The target is a NIPSNAP family protein from Pseudomonas.

Target sequence: MITCHVRYAIDPYQLPAFESYSRQWIGVVTRMGGQHHGYFLPAEGANNIAYCLFSFANLAEYERYRKESELDEECIRLVAEATQQRFILSYERTFLRPVLD

Starting nanobody, numbered sequentially along the chain: QVKLEESGGGLVQAGRSLRLSCAASEHISSRTLMGWFRQAPGKERESVAVIALRNGKTSYADSVKGRFTISRDNAKKTLYLQMNSLKPEDTAVYYCAAFRFWGVEIYSWGQGTQVTVSS

Co-folded model of the target and the binder:
């Protein structure tokens, strides 16, 4: 199993837009065969940093998910809206070996 | 740097059609998405139609599905938006844009073209 960790720098004035985007991406990852562990939005401390975590069986399955997303109408719409609204300012993606049990 | 230039806007009666064009100054990589966005008076800019240049896959806003068609002519480096059955609600400035799927920025915008739909 491989876990994708994403650290987002977000526009703090657009948190509701990022939250809506996040809810939809949870569904995308799940229907494409991944296990989503959630998005974590600012609560206390920094007001512009969010995280998400999701897993696939291996990197080959993660790459399949990436390619399928590029062909998916919902994903294309989500990306177009996020890019236009600019609520995601930057991100860092890291691939980790999970220890869950 | 890619420059995008929109054309084809104007005043049109409801129920009629318009075709918008977006000319690119140079070839755009097949890894790019291109799309049409619009901003109505007093509203935020919204996505209208997007096409993935790699494979031609499209996405449309619900409000325009079945009425608008996005297409591209690679030889002419031109993006099109065919707008049929126009409604007053379609009145907006329409913008052409280029961006990456796995990126966070639009790396080129056009200047916009006004579309006005009258009753």
């Amino acid at each position: 199993m491989i876990t994708c960790h994403v650290r987002y720098a977000i526009d703090p004035y657009q948190l509701p837009a990022f939250e809506s985007y996040s809810r939809q991406w949870i569904g995308v990852v799940t229907r494409m065969g991944g296990q989503h562990h959630g998005y974590f939005l600012p609560a206390e401390g920094a007001n512009n940093i969010a995280y998400c975590l999701f897993s696939f069986a291996n990197l080959a399955e993660y790459e399949r998910y990436r390619k399928e997303s590029e062909l998916d109408e919902e994903c294309i719409r989500l990306v177009a809206e996020a890019t236009q609204q600019r609520f995601i300012l930057s991100y860092e993606r890291t691939f980790l070996r999970p220890v869950l049990d | 740097q890619v420059k995008l230039e929109e054309s084809g806007g104007g005043l049109v009666q409801a129920g009629r059609s318009l075709r918008l064009s977006c000319a690119a100054s140079e070839h755009i990589s097949s890894r790019t998405l291109m799309g049409w966005f619009r901003q109505a008076p007093g509203k935020e800019r919204e996505s209208v139609a997007v096409i993935a240049l790699r494979n031609g896959k499209t996405s449309y806003a619900d409000s325009v599905k079945g009425r608008f068609t996005i297409s591209r002519d690679n030889a002419k480096k031109t993006l099109y938006l065919q707008m049929n059955s126009l409604k007053p609600e379609d009145t907006a400035v329409y913008y052409c844009a280029a961006f990456r799927f796995w990126g966070v920025e639009i790396y080129s915008w056009g200047q916009g073209t006004q579309v006005t739909v009258s009753s």

Nothing here is measured in a laboratory: every structure and every outcome is a computed prediction.

What do Lys57→Arg + Val104→Thr do in the binder's CDR2 and CDR3 loops?

Result: Predicted affinity holds about level, and the starting design remains the incumbent. Arg57 keeps lysine's contact with target Leu71, hydrogen-bonds to its backbone and reaches Ile76. Thr104 still lies against target Tyr91 and adds Ile88. Extra contacts need not make a better design.

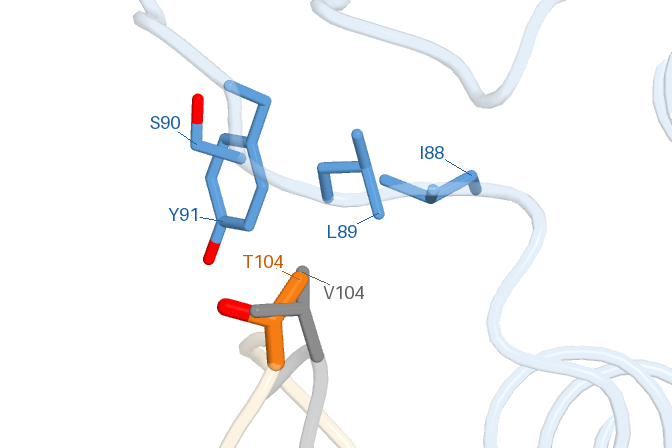
Val104→Thr beside target Ile88 and Tyr91, with the old side chain gray, the new one orange and target residues blue. The close-ups each come from a single predicted structure, whose polar contacts are dashed; some don't hold up in repeat predictions, and the text doesn't count them.

How does the binder fare with Arg100→Glu + Phe101→Arg, neighbors in CDR3?

Result: It comes out far behind in the prediction, with no reliable placement on the target. Arg100 only grazes target Val79, but Phe101 rests against the target's helical residues Ser69, Glu70, Cys75, Ile76 and Val79. A charged side chain probably suits this partly hydrophobic patch poorly.

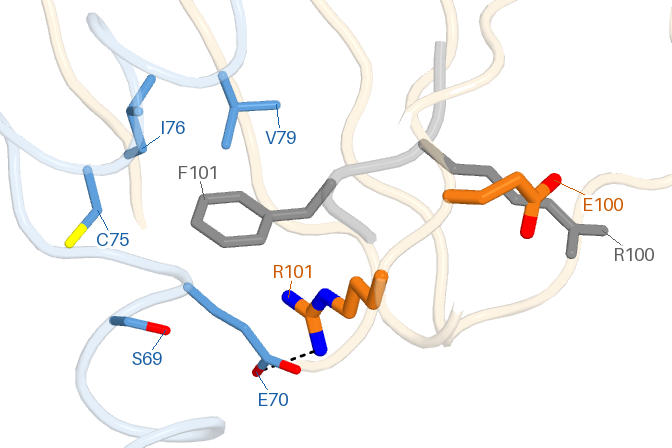
Arg100→Glu + Phe101→Arg near target Ser69, Glu70, Cys75, Ile76 and Val79.

What about Phe99→Ile + Gly103→Ala, in the same loop?

Result: Predicted affinity rises, and this design becomes the incumbent. Ile99 covers target Ala80 and Thr83 as phenylalanine does, while Ala103 just brushes target Tyr91. Elsewhere, binder Leu33 gains target Ile76 and binder Trp109 loses target Gln84. A smaller hydrophobe may seat better, or alanine may stiffen the loop; this round cannot separate the two.

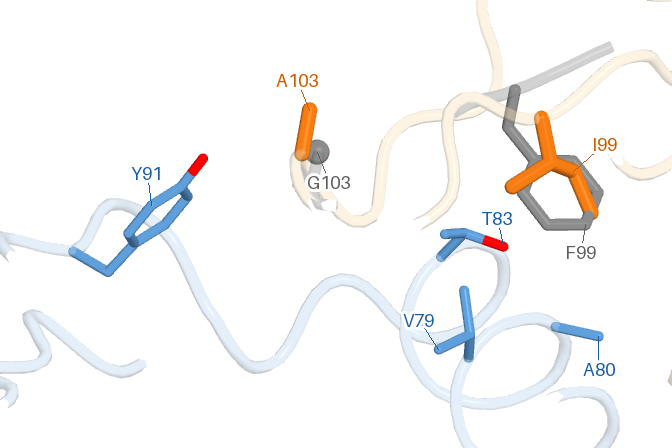
Phe99→Ile + Gly103→Ala with target Val79, Ala80, Thr83 and Tyr91.

Where does Thr58→Asn + Ile106→Met, spanning CDR2 and CDR3, leave the design?

Result: Behind the incumbent in the prediction. Either residue at position 58 skims target Glu73, and either at 106 leans on target Thr83, so the contacts do not explain the loss.

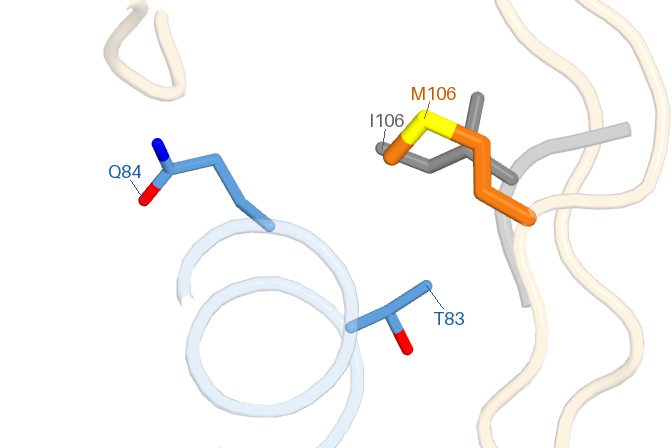
Ile106→Met beside target Thr83 and Gln84.

What happens when CDR2 takes Arg54→Glu + Asn55→Tyr?

Result: Predicted affinity is about unchanged, and the incumbent stays. Arg54's salt bridge to target Glu70 gives way to two neighboring negative charges, while Tyr55 retains the contact with target Leu71. Either the bridge matters little or something, perhaps the tyrosine, offsets its loss.

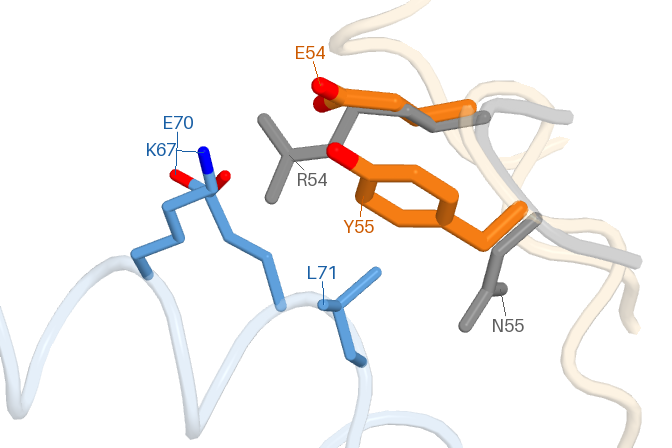
Arg54→Glu + Asn55→Tyr with target Lys67, Glu70 and Leu71.

Which way does Lys57→Ser + Phe101→Glu move the design?

Result: Predicted affinity falls steeply, and the binding position becomes uncertain. In the incumbent, Lys57 lies along target Leu71, Glu73 and Ile76, a stretch too long for serine to cover easily. Glutamate would also put a charge where Phe101 meets target Ile76 and Val79, which is probably costly.

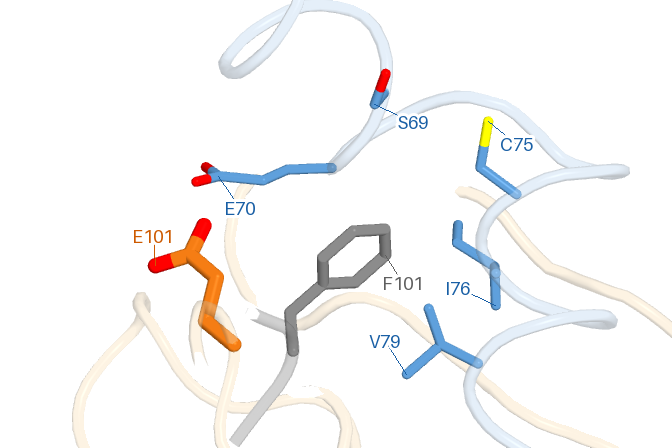
Phe101→Glu, laid onto the earlier design's pose, near target Glu70, Ile76 and Val79.

What would you expect from Ser59→Asp + Phe101→Leu?

Result: The variant lands far behind in the prediction and has no dependable pose. Ser59, in CDR2, sits at the edge of target Glu73, Ile76 and Arg77, where aspartate might be repelled by the glutamate. Leucine keeps position 101 hydrophobic, but may not replace a broad, flat ring.

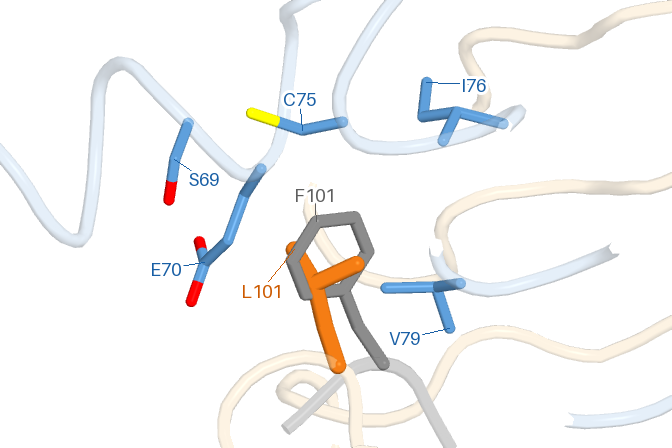
Phe101→Leu among target Ser69, Glu70, Cys75, Ile76 and Val79.

And from Phe101→Ile + Val104→Leu?

Result: Predicted affinity falls a long way, with the complex left unsettled. The incumbent's Val104 nestles against target Ala82 and Thr83, where leucine might be crowded. The missing ring at 101 is the feature shared with the earlier large losses.

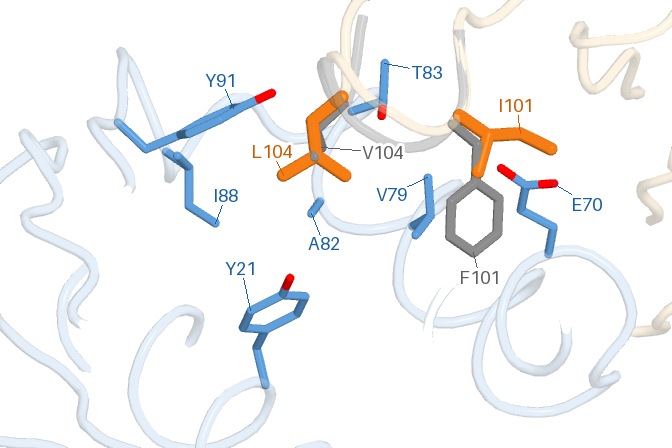
Phe101→Ile + Val104→Leu with target Glu70, Val79, Ala82, Thr83 and Tyr91.

How does Leu33→Phe + Ile99→Asn play out across CDR1 and CDR3?

Result: It trails far behind in the prediction, without a trustworthy pose. Leu33 contacts target Ile76, and Ile99 covers target Ala80 and Thr83. Extra bulk at the first site or a polar amide at the second could disrupt that packing.

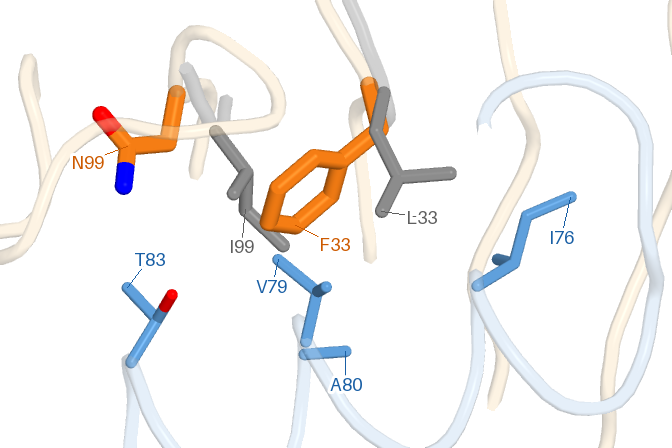
Leu33→Phe + Ile99→Asn beside target Ile76, Val79, Ala80 and Thr83.

What comes of Arg31→Tyr + Ala103→Val, also in CDR1 and CDR3?

Result: Predicted affinity falls, and the binder's placement is in doubt. Tyrosine cannot reproduce Arg31's salt bridge with target Glu70, and branched valine may strain the loop near target Tyr91. Either substitution could be responsible.

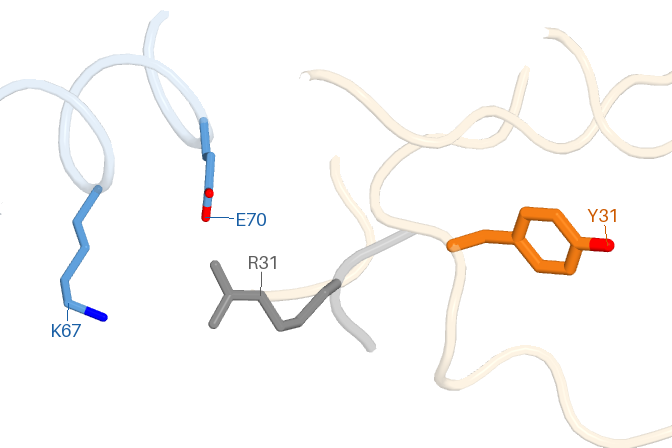
Arg31→Tyr, laid onto the earlier design's pose, beside target Lys67 and Glu70.

What does Arg31→Lys + Tyr107→Phe do in those same loops?

Result: It comes out ahead in the prediction, and both substitutions are carried forward. The salt bridge to target Glu70 disappears, so it seems dispensable here. Neither Lys31 nor either ring at 107 makes a lasting target contact, which leaves the gain unexplained.

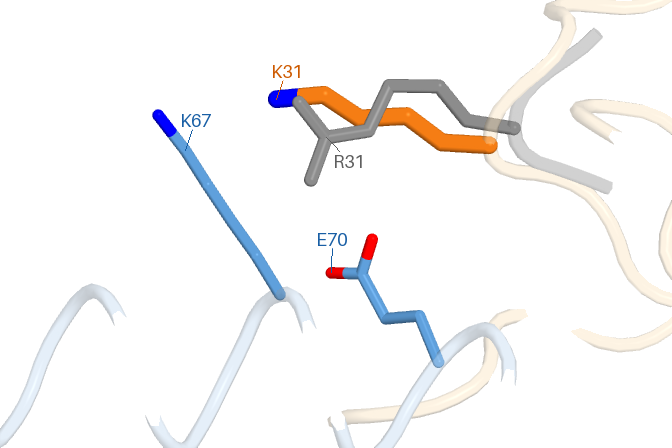
Arg31→Lys near target Lys67 and Glu70.

How does this incumbent respond to Ile99→Val + Phe101→Val?

Result: Predicted affinity falls sharply, and no clear binding mode emerges. Both side chains shrink. Ile99 covers target Ala80 and Thr83, and the incumbent's Phe101 reaches target Trp25 as well as its usual patch, so valines probably leave gaps.

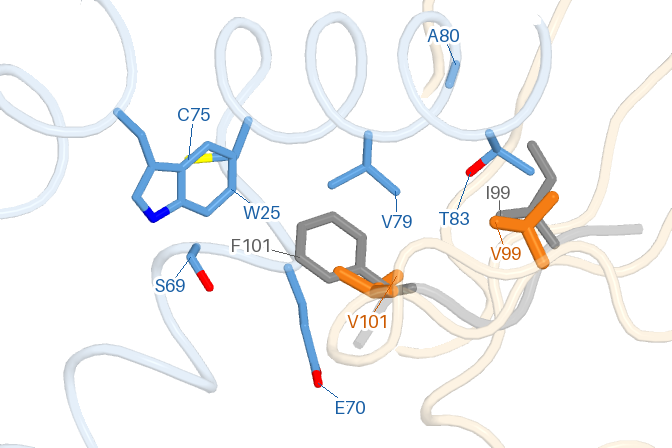
Ile99→Val + Phe101→Val with target Trp25, Cys75, Val79, Ala80 and Thr83.

What follows from Asn55→Pro + Ile106→Leu?

Result: The design finishes far behind in the prediction. Pro55 still meets target Leu71, but Leu106 loses isoleucine's hold on target Thr83. Binder Arg54 and Lys57 also stop packing against target Leu71 and Glu73, respectively, perhaps because proline reshapes CDR2. The cost could lie in either loop.

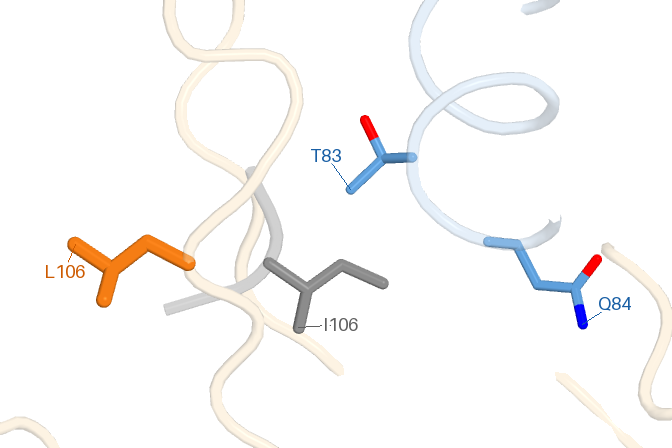
Ile106→Leu beside target Thr83 and Gln84.

What if CDR3 receives Phe101→Gln + Trp102→Met?

Result: There is a large fall in predicted affinity, and the binder cannot be placed with confidence. Trp102 lies against target Trp25, Arg66, Ser69 and Glu70, hydrogen-bonds to that glutamate, and bonds through its backbone to target Tyr91. Two flexible chains probably cannot fill the space of two aromatics, and methionine lacks tryptophan's ring NH.

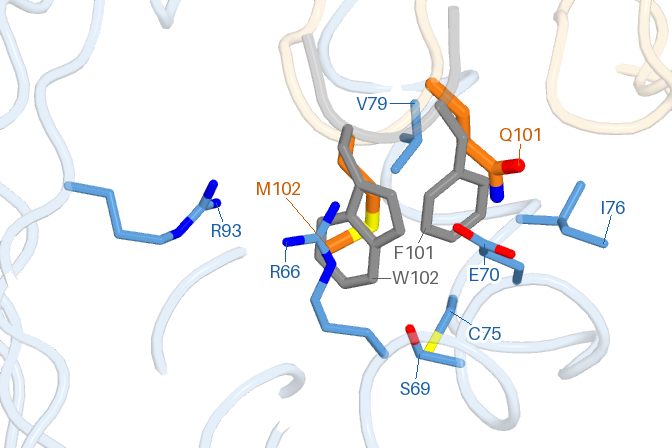
Phe101→Gln + Trp102→Met among target Arg66, Ser69, Glu70, Ile76 and Val79.

Where does Ala103→Ser + Glu105→Asp, further along CDR3, end up?

Result: It comes out behind in the prediction. Ser103 gains a hydrogen bond to target Tyr91, while either acid at 105 only grazes target Thr83. The contacts offer no clear cause, though a new hydrogen bond must always repay the cost of shedding water.

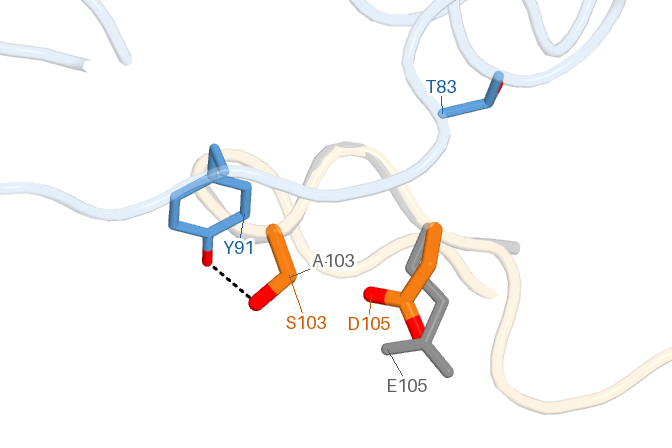
Ala103→Ser + Glu105→Asp with target Thr83 and Tyr91.

What is the effect of Lys57→Asp + Ile106→Pro?

Result: Predicted affinity rises greatly, making this the incumbent. Locally that is surprising: Asp57 gives up lysine's packing and sits near the like-charged target Glu73, while Pro106 leaves target Thr83 and merely brushes Arg86.

However, the whole binder shifts. Its Lys31 forms a salt bridge with target Glu70, its Leu33 moves from target Ile76 to Val79, and its framework residues Phe37 and Arg45 lose contacts with target Gln84. The gain may come from this reseating, and neither substitution can claim it alone.

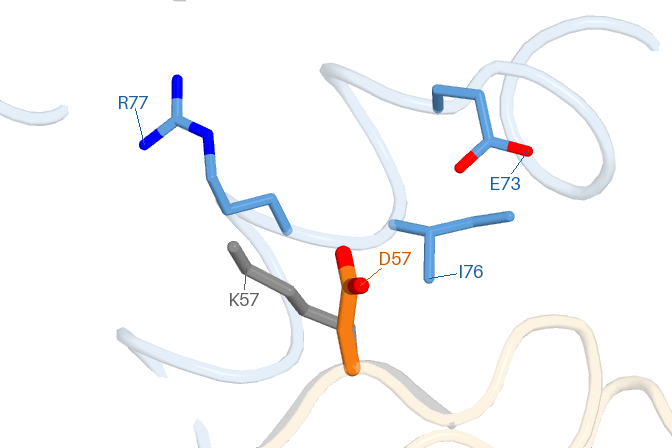
Lys57→Asp, with the old binder laid onto the new pose, near target Glu73, Ile76 and Arg77.

How does the design take Phe101→Trp + Trp102→Tyr?

Result: It drops far behind in the prediction and adopts a different pose. Trp101 keeps target Glu70, Ile76 and Val79 but loses Ser69 and Cys75. Tyr102 only skims target Arg66 and Glu70, without tryptophan's hydrogen bonds. Aromatic character alone appears insufficient.

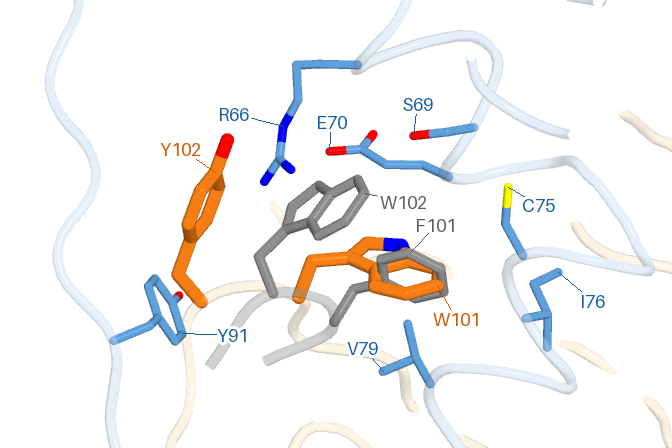
Phe101→Trp + Trp102→Tyr with target Arg66, Glu70, Ile76, Val79 and Tyr91.

The best design overall carries Arg31→Lys + Lys57→Asp + Phe99→Ile + Gly103→Ala + Ile106→Pro + Tyr107→Phe. It comes out far ahead of the start in the prediction, with a confidently modelled interface.

Final sequence: QVKLEESGGGLVQAGRSLRLSCAASEHISSKTLMGWFRQAPGKERESVAVIALRNGDTSYADSVKGRFTISRDNAKKTLYLQMNSLKPEDTAVYYCAAIRFWAVEPFSWGQGTQVTVSS

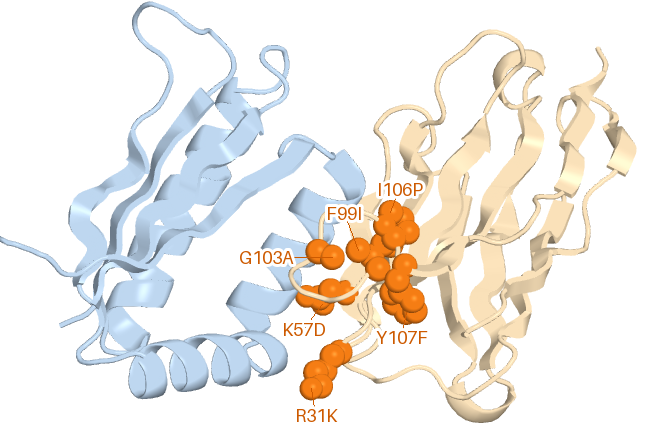
The final complex, with the target pale blue, the binder pale orange and side chains that differ from the start as orange spheres.

So what does this target want from a binder? Above all, the predictions favor phenylalanine at 101, against target Ser69, Glu70, Cys75, Ile76 and Val79. Every replacement fares far worse, although each comes with a second substitution. Beside it they favor tryptophan at 102, packed against target Trp25, Arg66 and Ser69 and hydrogen-bonded to Glu70 and Tyr91, though it is only ever changed together with 101.

Around that pair, the favored design has aliphatic side chains on the target helix: Leu33 on target Val79 and Ala80, and Val50 and Ile99 on target Thr83. Its small polar Ser47 and Ser59 hydrogen-bond to target Gln84, and its Lys31 pairs with target Glu70. The gains are supported only as pairs: Ile99 with Ala103, Lys31 with Phe107 and, most strongly, Asp57 with Pro106.

The predictions argue against making the central aromatics charged, smaller or differently shaped, and against combining bulk at 33 with polarity at 99. They also caution against judging a substitution by one hydrogen bond or charge pair, since the seating of the whole binder may matter more.